Client: My target is an aspartate/glutamate racemase from Actinomycetes, possibly just one domain of it: MRTIGLLHGMSSVAMVDYYRRINDRVNELRGGHERAELVLSCVNFGVIERCVRAEAWDEAGQYLAGKARGLQRAGADFIACGSNTMHRVAPVIEAAITVPFLHIADVVATTATDIASG

My starting binder is a nanobody, numbered sequentially along its chain: EVQLVESGGGLVQAGGSLRLSCAASGFTFPIVKTYWYRQAPGKEREWVAAINSGGSTSYADSVKGRFTISRDNSKNTVYLQMNSLKPEDTAVYYCNVFTLGPGFDSDRYWGQGTQVTVSS

A model of the two together, with the target as the first chain:
Amino acid sequence: MRTIGLLHGMSSVAMVDYYRRINDRVNELRGGHERAELVLSCVNFGVIERCVRAEAWDEAGQYLAGKARGLQRAGADFIACGSNTMHRVAPVIEAAITVPFLHIADVVATTATDIASG
Amino acid sequence: EVQLVESGGGLVQAGGSLRLSCAASGFTFPIVKTYWYRQAPGKEREWVAAINSGGSTSYADSVKGRFTISRDNSKNTVYLQMNSLKPEDTAVYYCNVFTLGPGFDSDRYWGQGTQVTVSS
């Protein structure tokens, strides 16, 4: 089982739903008491909002790249981001890590049914 | 079995062009994202470009406008078109493929690399 790094700062309801769906799906496929291996960085979205309002995209990108680097150091084998706002700085994040980075658009382009076919 | 075959590297003069290929076969799960990385002598491996399964692309600042990543689904091959090459583009270029199966069953595959050398 690979370790999933979640770079997250969305609403707590959406975060809890995503966490539950990941674990339910893993348990459905593996049985028993199997659960996902997860590392989560709950980003202070106030920092991101301030940067975005000031159009300081370089600063927002470096902040998030630092969080992504931390997830990699903690053992994440790939990093997923659930916020569409972060797509603007995705190249800065990609440049800071050596594991795959999946923006939510990457996951949506590969539907769950397409992922399951194989 | 999974196979990644990189090709298209070589020696080219500054200002010239090369097209790299990454041919993929034997994958059980869908390819979600394909990357090009490069590593110059004495430097850390760095990200160059990526393309997802929907065709969306992204580029490192150092190559934006000069390099183009694309995919031919009929050949299961991803390309890196490199134009306006500079000596600082000299590196071994690596293809990296990321697959994601049911329940986030993920795998990562590296090619063996292809050498690109740009002379002035």

Consultant: Nothing here is measured in a lab, so every structure is computed and every effect is judged from the predicted interface.

Client: The first candidate is P102->L, in the binder's CDR3, where the proline rests against target L29. Tell me plainly whether it helps or harms binding.

Consultant: Harms, by prediction, and the binder has no reliable placement. Leucine could pack too, so what goes missing may be proline's restraint on the loop. The starting design remains the template, the best so far, on which edits are made.

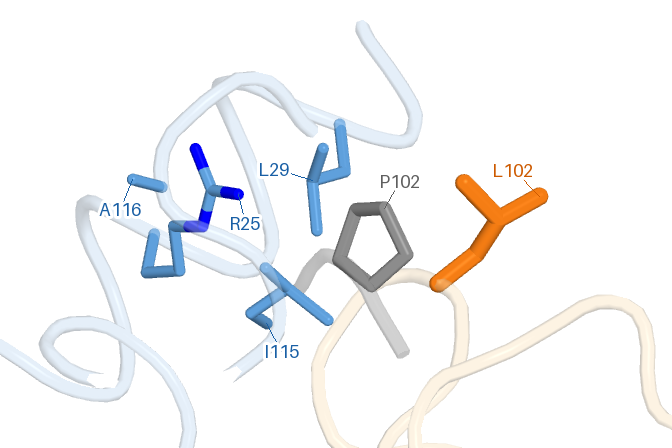
P102->L near target R25, L29 and I115, with the old side chain gray, the new one orange and target residues blue. In every panel, a dashed line is a polar contact in that particular model; only those that persist from model to model count as bonds in the text.

Client: Does binding get worse or better with Y35->R/Y59->H/P102->G? In CDR1, Y35 packs against target P100 and hydrogen-bonds to the target's F101 backbone. Y59, in CDR2, grazes target P91.

Consultant: Worse, the prediction says, with no dependable pose. Losing the Y35 ring or loosening CDR3 with glycine could each explain it.

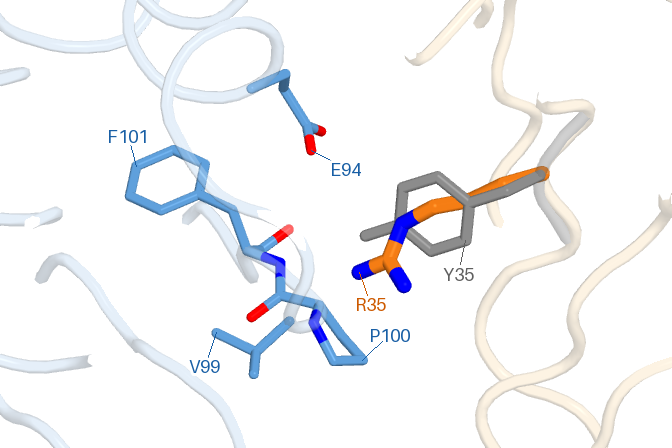
Y35->R overlaid on the template's pose, near target E94, P100 and F101.

Client: Can I order K33->F/S53->E/G54->R/L100->M without losing binding? K33 forms salt bridges with target E94 and D106, and S53 hydrogen-bonds to target T110. G54 and L100 make only glancing contact.

Consultant: No, predicted binding drops and the pose is uncertain. Phenylalanine cannot pair with those acids, which makes K33->F my suspect, though it isn't tested alone.

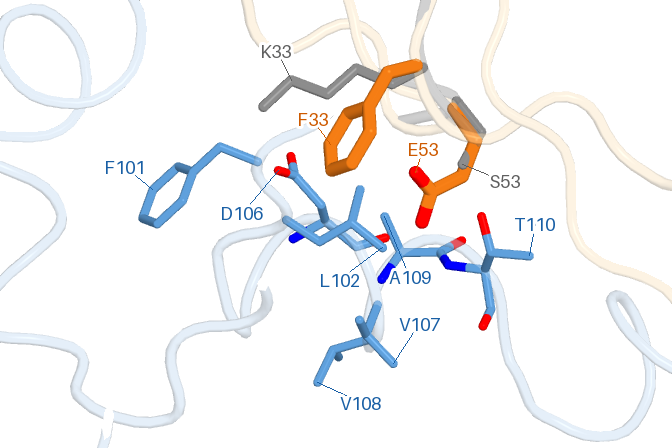
K33->F/S53->E overlaid on the template's pose, near target F101, D106 and T110.

Client: Does P30->S/V32->P/S106->P/R108->N help or harm? P30 and V32 only skim the target. In CDR3, the S106 backbone hydrogen-bonds to target R2, while R108 bonds to the target's T98 backbone and lies against its P100.

Consultant: It harms predicted binding, leaving no clear docking. Proline lacks a backbone NH and restricts the chain, and the short asparagine may not reach target T98.

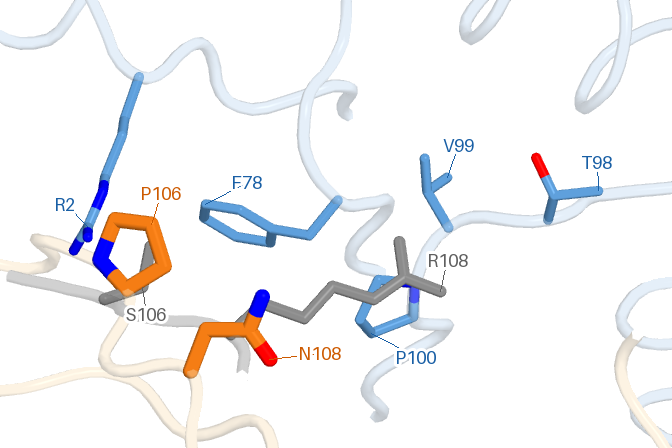
S106->P/R108->N near target R2, F78, T98 and P100.

Client: Is P30->A/F98->Y/P102->V worse or better? Binder F98 sits against target F78, P100 and L102.

Consultant: Worse, as modelled, with no settled pose. Tyrosine may push a hydroxyl into that nonpolar patch, but the loss of binder P102 could also be responsible.

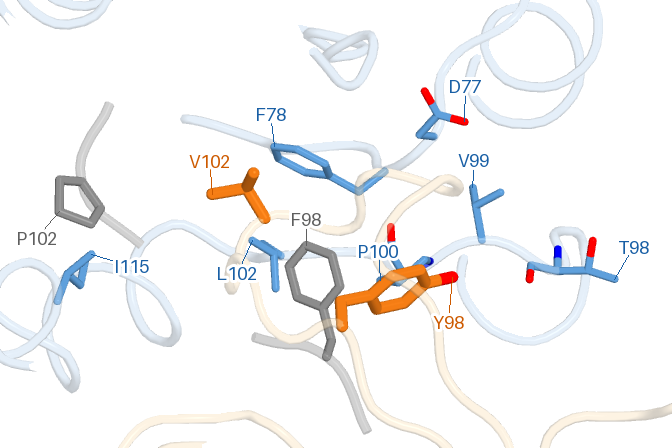
P102->V/F98->Y overlaid on the template's pose, near target F78, P100 and L102.

Client: Can I safely order S106->L alone? Besides its backbone bond, the serine nestles against target R2 and F78.

Consultant: No, binding is expected to fall, and the docking becomes unreliable. There is probably too little room for leucine.

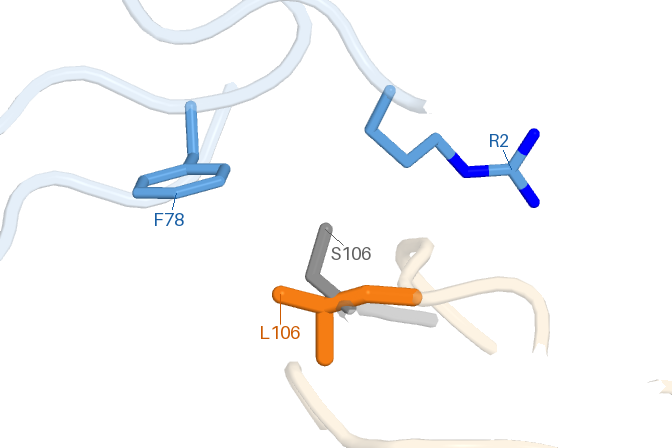
S106->L overlaid on the template's pose, near target R2 and F78.

Client: Does V32->P/G54->F/S106->T help or harm? V32 brushes target L102, D106 and T110, and G54 brushes target A109.

Consultant: Harms, in the prediction, and no trustworthy pose emerges. Even threonine may crowd position 106, although proline in CDR1 or a ring in CDR2 could matter as much.

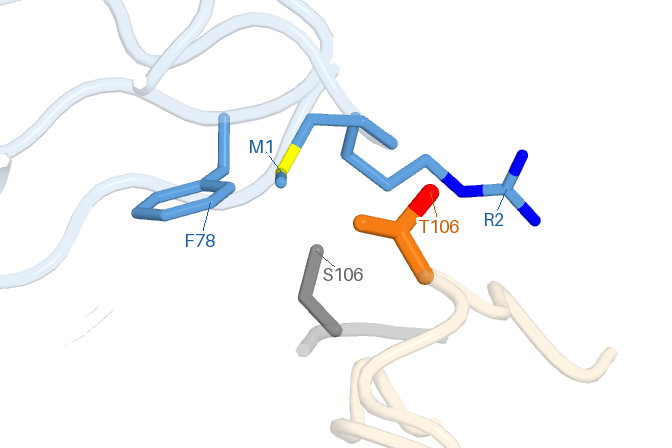
S106->T overlaid on the template's pose, near target M1, R2 and F78.

Client: Does binding get worse or better with F29->Y/Y35->F/S53->G/F104->R? F29 has no lasting contact, Y35 and S53 make their hydrogen bonds, and F104 lies against target I4 and I22.

Consultant: The forecast is worse, with the binder's position unresolved. Arginine puts a charge against those isoleucines, and the other edits remove hydrogen-bonding hydroxyls, so there are several plausible causes.

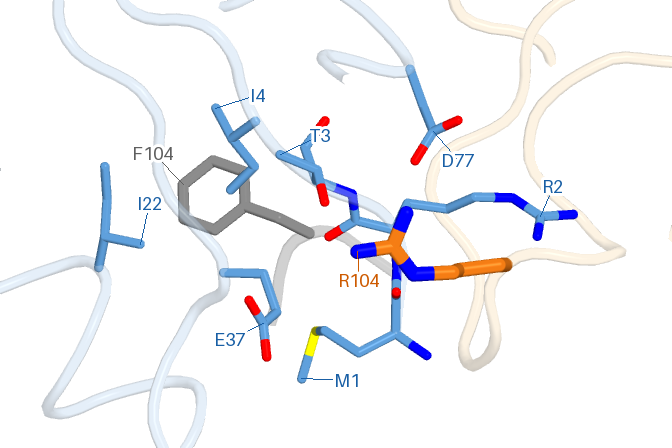
F104->R overlaid on the template's pose, near target R2, I4 and I22.

Client: Can I order V32->K without worrying about binding? That is the CDR1 valine just reaching target L102, D106 and T110.

Consultant: Yes, predicted binding improves greatly. K32 hydrogen-bonds to target T110 and packs against it, while binder Y35 gains packing and a hydrogen bond with target E94. Lysine probably has the reach and polar tip that valine lacks, and its charge may suit the nearby target D106. This becomes the template.

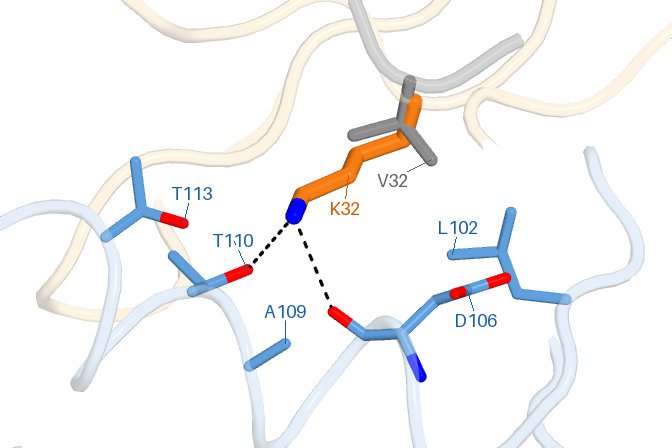
V32->K near target L102, D106 and T110.

Client: On that template, does P30->Y/S53->R/F98->L help or harm? P30 and S53 now have no lasting contacts, and F98 still covers target F78, P100 and L102.

Consultant: It harms predicted binding severely, and no pose is convincing. Leucine may fill that patch less well than a flat ring, or the bulky newcomers may get in the way.

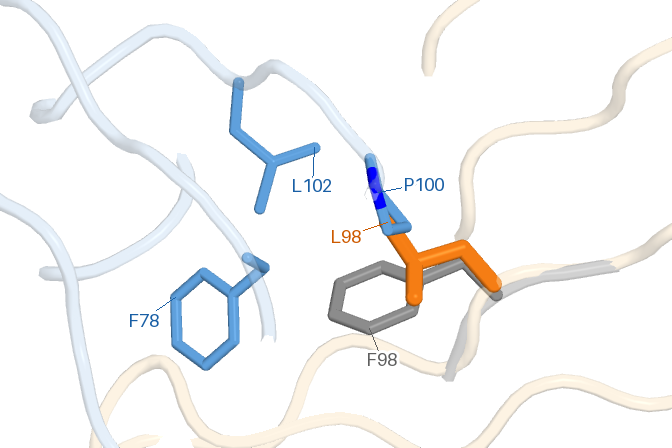
F98->L overlaid on the template's pose, near target F78, P100 and L102.

Client: Is D107->Y worse or better? This CDR3 aspartate forms a salt bridge with target R2.

Consultant: Much worse, by prediction, with no reliable docking. In this template the loop seems to depend on that charge pair, or to lack room for a ring.

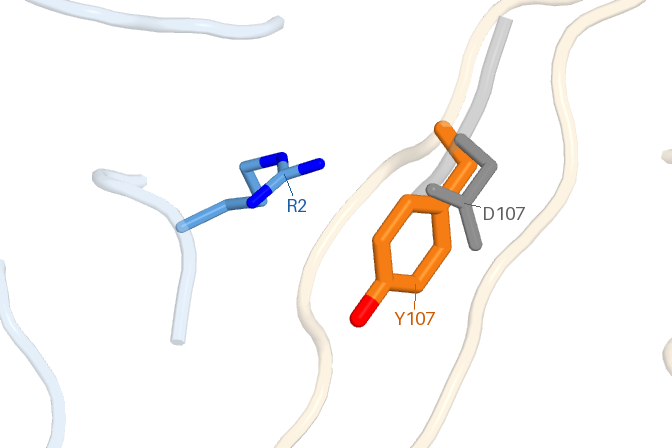
D107->Y overlaid on the template's pose, near target R2.

Client: Can I order P30->V/L100->P/S106->Y and keep binding? L100 now leans on target F78 and T110, and S106 still meets target R2 and F78.

Consultant: No, expect a steep drop, with the pose in doubt. Tyrosine fits the pattern of crowding at 106, and the new proline may distort CDR3.

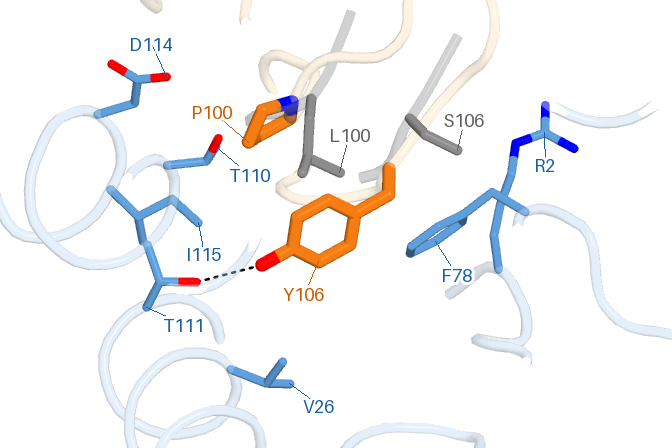
S106->Y/L100->P near target R2, F78 and T110.

Client: Does K33->I/G101->E/R108->L help or harm? K33 pairs with target E94 and bonds to the target's F101 backbone. G101 grazes target T110, and R108 bonds to the target's T98 backbone.

Consultant: Harms badly, in the prediction, leaving no firm placement. Neither isoleucine nor leucine has a side chain that can hydrogen-bond, which likely contributes.

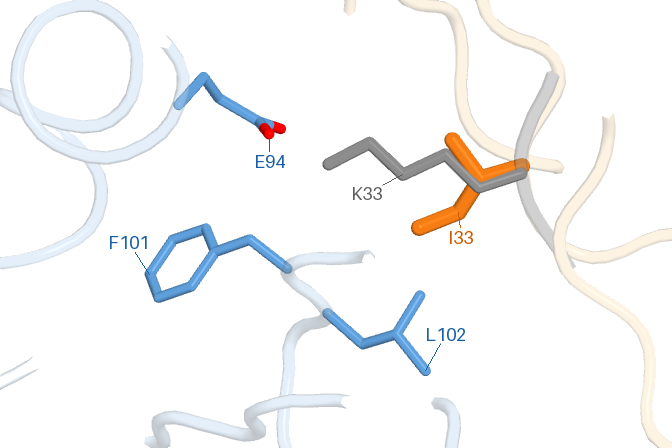
K33->I overlaid on the template's pose, near target E94, F101 and L102.

Client: Is Y35->S/F104->S/R108->F worse or better? Y35 engages target E94, P100 and F101, and R108 meets target T98 and P100. F104 now nestles among target I4, I22, R25, V26 and V107.

Consultant: Far worse, as computed, and the docking is unresolved. Swapping well-packed rings for serine probably leaves gaps, though I can't apportion the loss.

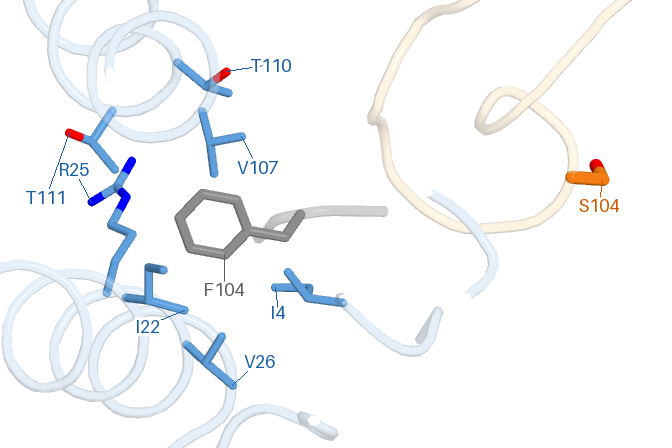
F104->S overlaid on the template's pose, near target I4, I22, V26 and V107.

Client: Can I order F29->D/S58->N/G103->L without losing binding? F29 makes no lasting contact, S58 in CDR2 skims target E94, and G103 skims target M1, V26 and L29.

Consultant: Yes, binding is predicted to improve. L103 packs against target L29 and R30, N58 meets target P91, and D29 stays out of contact. Packing on target L102 passes from binder K33 to K32. Leucine plausibly covers helix surface that glycine leaves bare, but no edit is isolated. All three join the template.

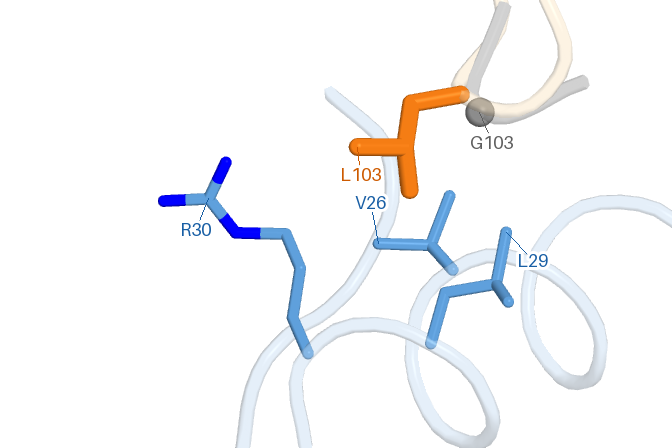
G103->L near target V26, L29 and R30.

Client: Does Y59->K/L100->R/P102->S/L103->F help or harm? Y59 and P102 touch the target lightly, L100 packs against target F78 and V107, and L103 against target L29 and R30.

Consultant: It harms predicted binding greatly, with no credible pose. Arginine brings charge to a greasy site, and serine again gives up proline's stiffness. Either could be the cause.

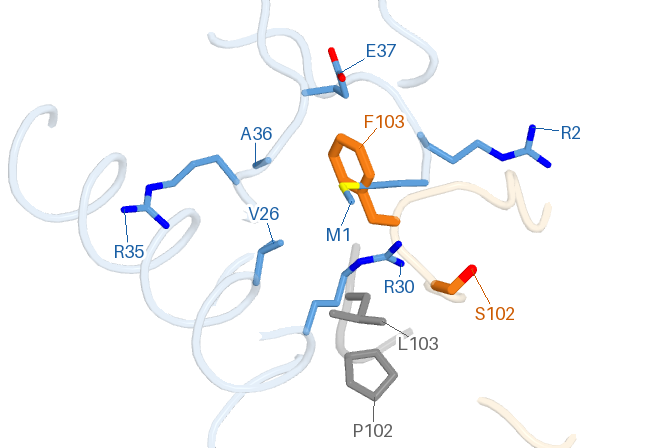
L103->F/P102->S overlaid on the template's pose, near target V26, R30 and R35.

Client: Is K32->L/N52->R/L103->M worse or better? K32 hydrogen-bonds to target T110 and the target's D106 backbone, N52 just reaches that aspartate, and L103 lies on the helix.

Consultant: Much worse, the prediction says, and the placement is uncertain. Leucine cannot make lysine's hydrogen bonds, which fits the earlier gain from V32->K, though the other edits may contribute.

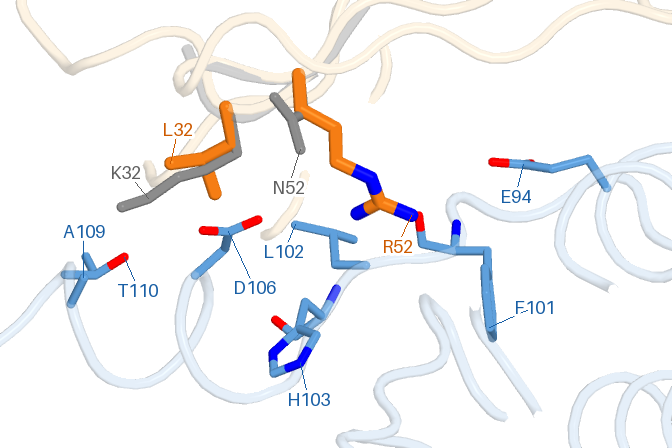
K32->L/N52->R overlaid on the template's pose, near target L102, D106 and T110.

Client: Can I safely order G54->D/S106->G/D107->Y/R108->Q? G54 has no lasting contact. S106 and D107 hold target R2, and R108 meets target T98 and P100.

Consultant: Yes, modelled binding improves. G106 keeps the backbone bond to target R2, Y107 packs against that arginine, and Q108 preserves the contacts with target T98 and P100. Since D107->Y alone fares so badly on an earlier template, context matters, and glycine may let the loop accommodate the ring. D54 sits near the like-charged target D106, so its contacts explain no gain. All four enter the template.

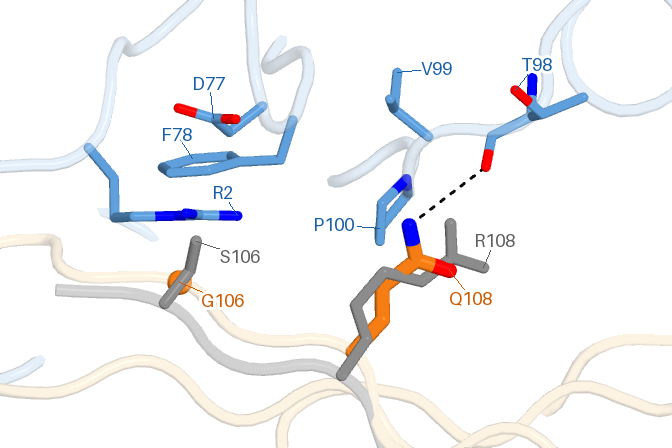
R108->Q/S106->G near target R2, F78, T98 and P100.

Client: Does P30->S/N58->Y/G106->P/Y107->E help or harm? P30 has no lasting contact, N58 rests on target P91, and G106 and Y107 engage target R2.

Consultant: Harms greatly, by prediction. Y58 packs against target A90, P91 and E94, hydrogen-bonding to the last, and S30 grazes target D114. Binder K33 regains target L102, while framework W47 loses target A95. P106 packs against target R2 and F78 but lacks the backbone bond, and E107 finds no steady partner. The poorer hold on target R2 may outweigh the added packing.

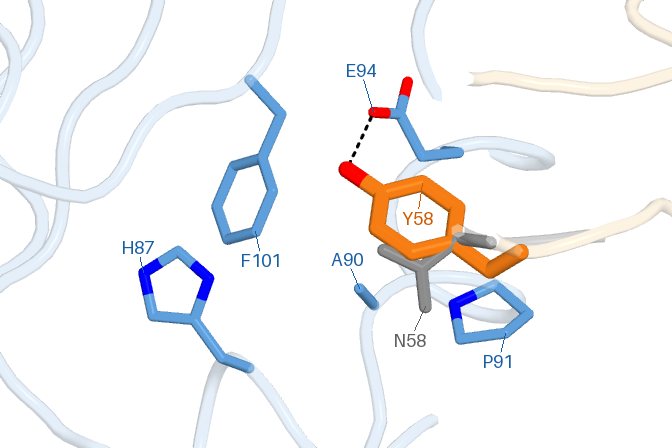
N58->Y near target A90, P91 and E94.

Client: Which design is best overall?

Consultant: The template carrying F29->D/V32->K/G54->D/S58->N/G103->L/S106->G/D107->Y/R108->Q. Its predicted binding is far better than the starting design's, and its interface is modelled with confidence.

Its sequence is: EVQLVESGGGLVQAGGSLRLSCAASGFTDPIKKTYWYRQAPGKEREWVAAINSDGSTNYADSVKGRFTISRDNSKNTVYLQMNSLKPEDTAVYYCNVFTLGPLFDGYQYWGQGTQVTVSS

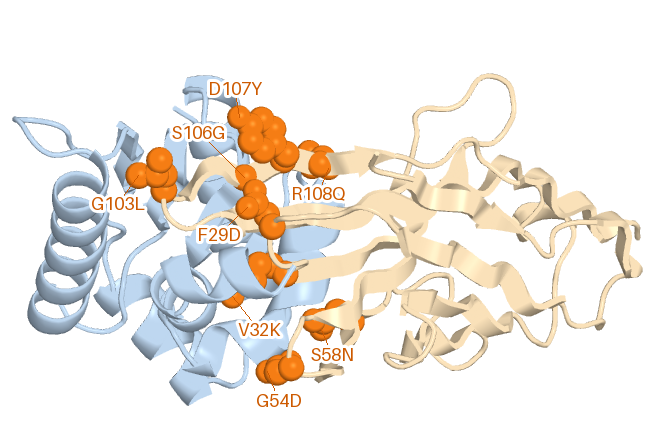
The final complex, with the target pale blue, the binder pale orange and side chains that differ from the start as orange spheres.

Client: So what does this target want from a binder?

Consultant: The predictions favor lysine at binder position 32, reaching target T110 and the D106 backbone, which is the only gain traced to a single edit. They also favor keeping K33 and Y35 against target E94 and the F101 backbone, with W47 and N58 beside target P91.

In CDR3 they favor nonpolar side chains: F98 and L100 around target F78, L103 along target V26, L29 and R30, and F104 against target I4 and I22. Binder P102 ends up against target A112 and I115, and every candidate replacing it fares worse. Position 106 appears to need a small residue whose backbone bonds to target R2, and 108 a long polar one reaching target T98.

They disfavor bulk or proline at 106, charge at the nonpolar sites, and nonpolar replacements for the lysines. Tyrosine at 107 is supported only alongside its companion edits. Most of these preferences are inferred from grouped edits, so the combination is better supported than its individual parts.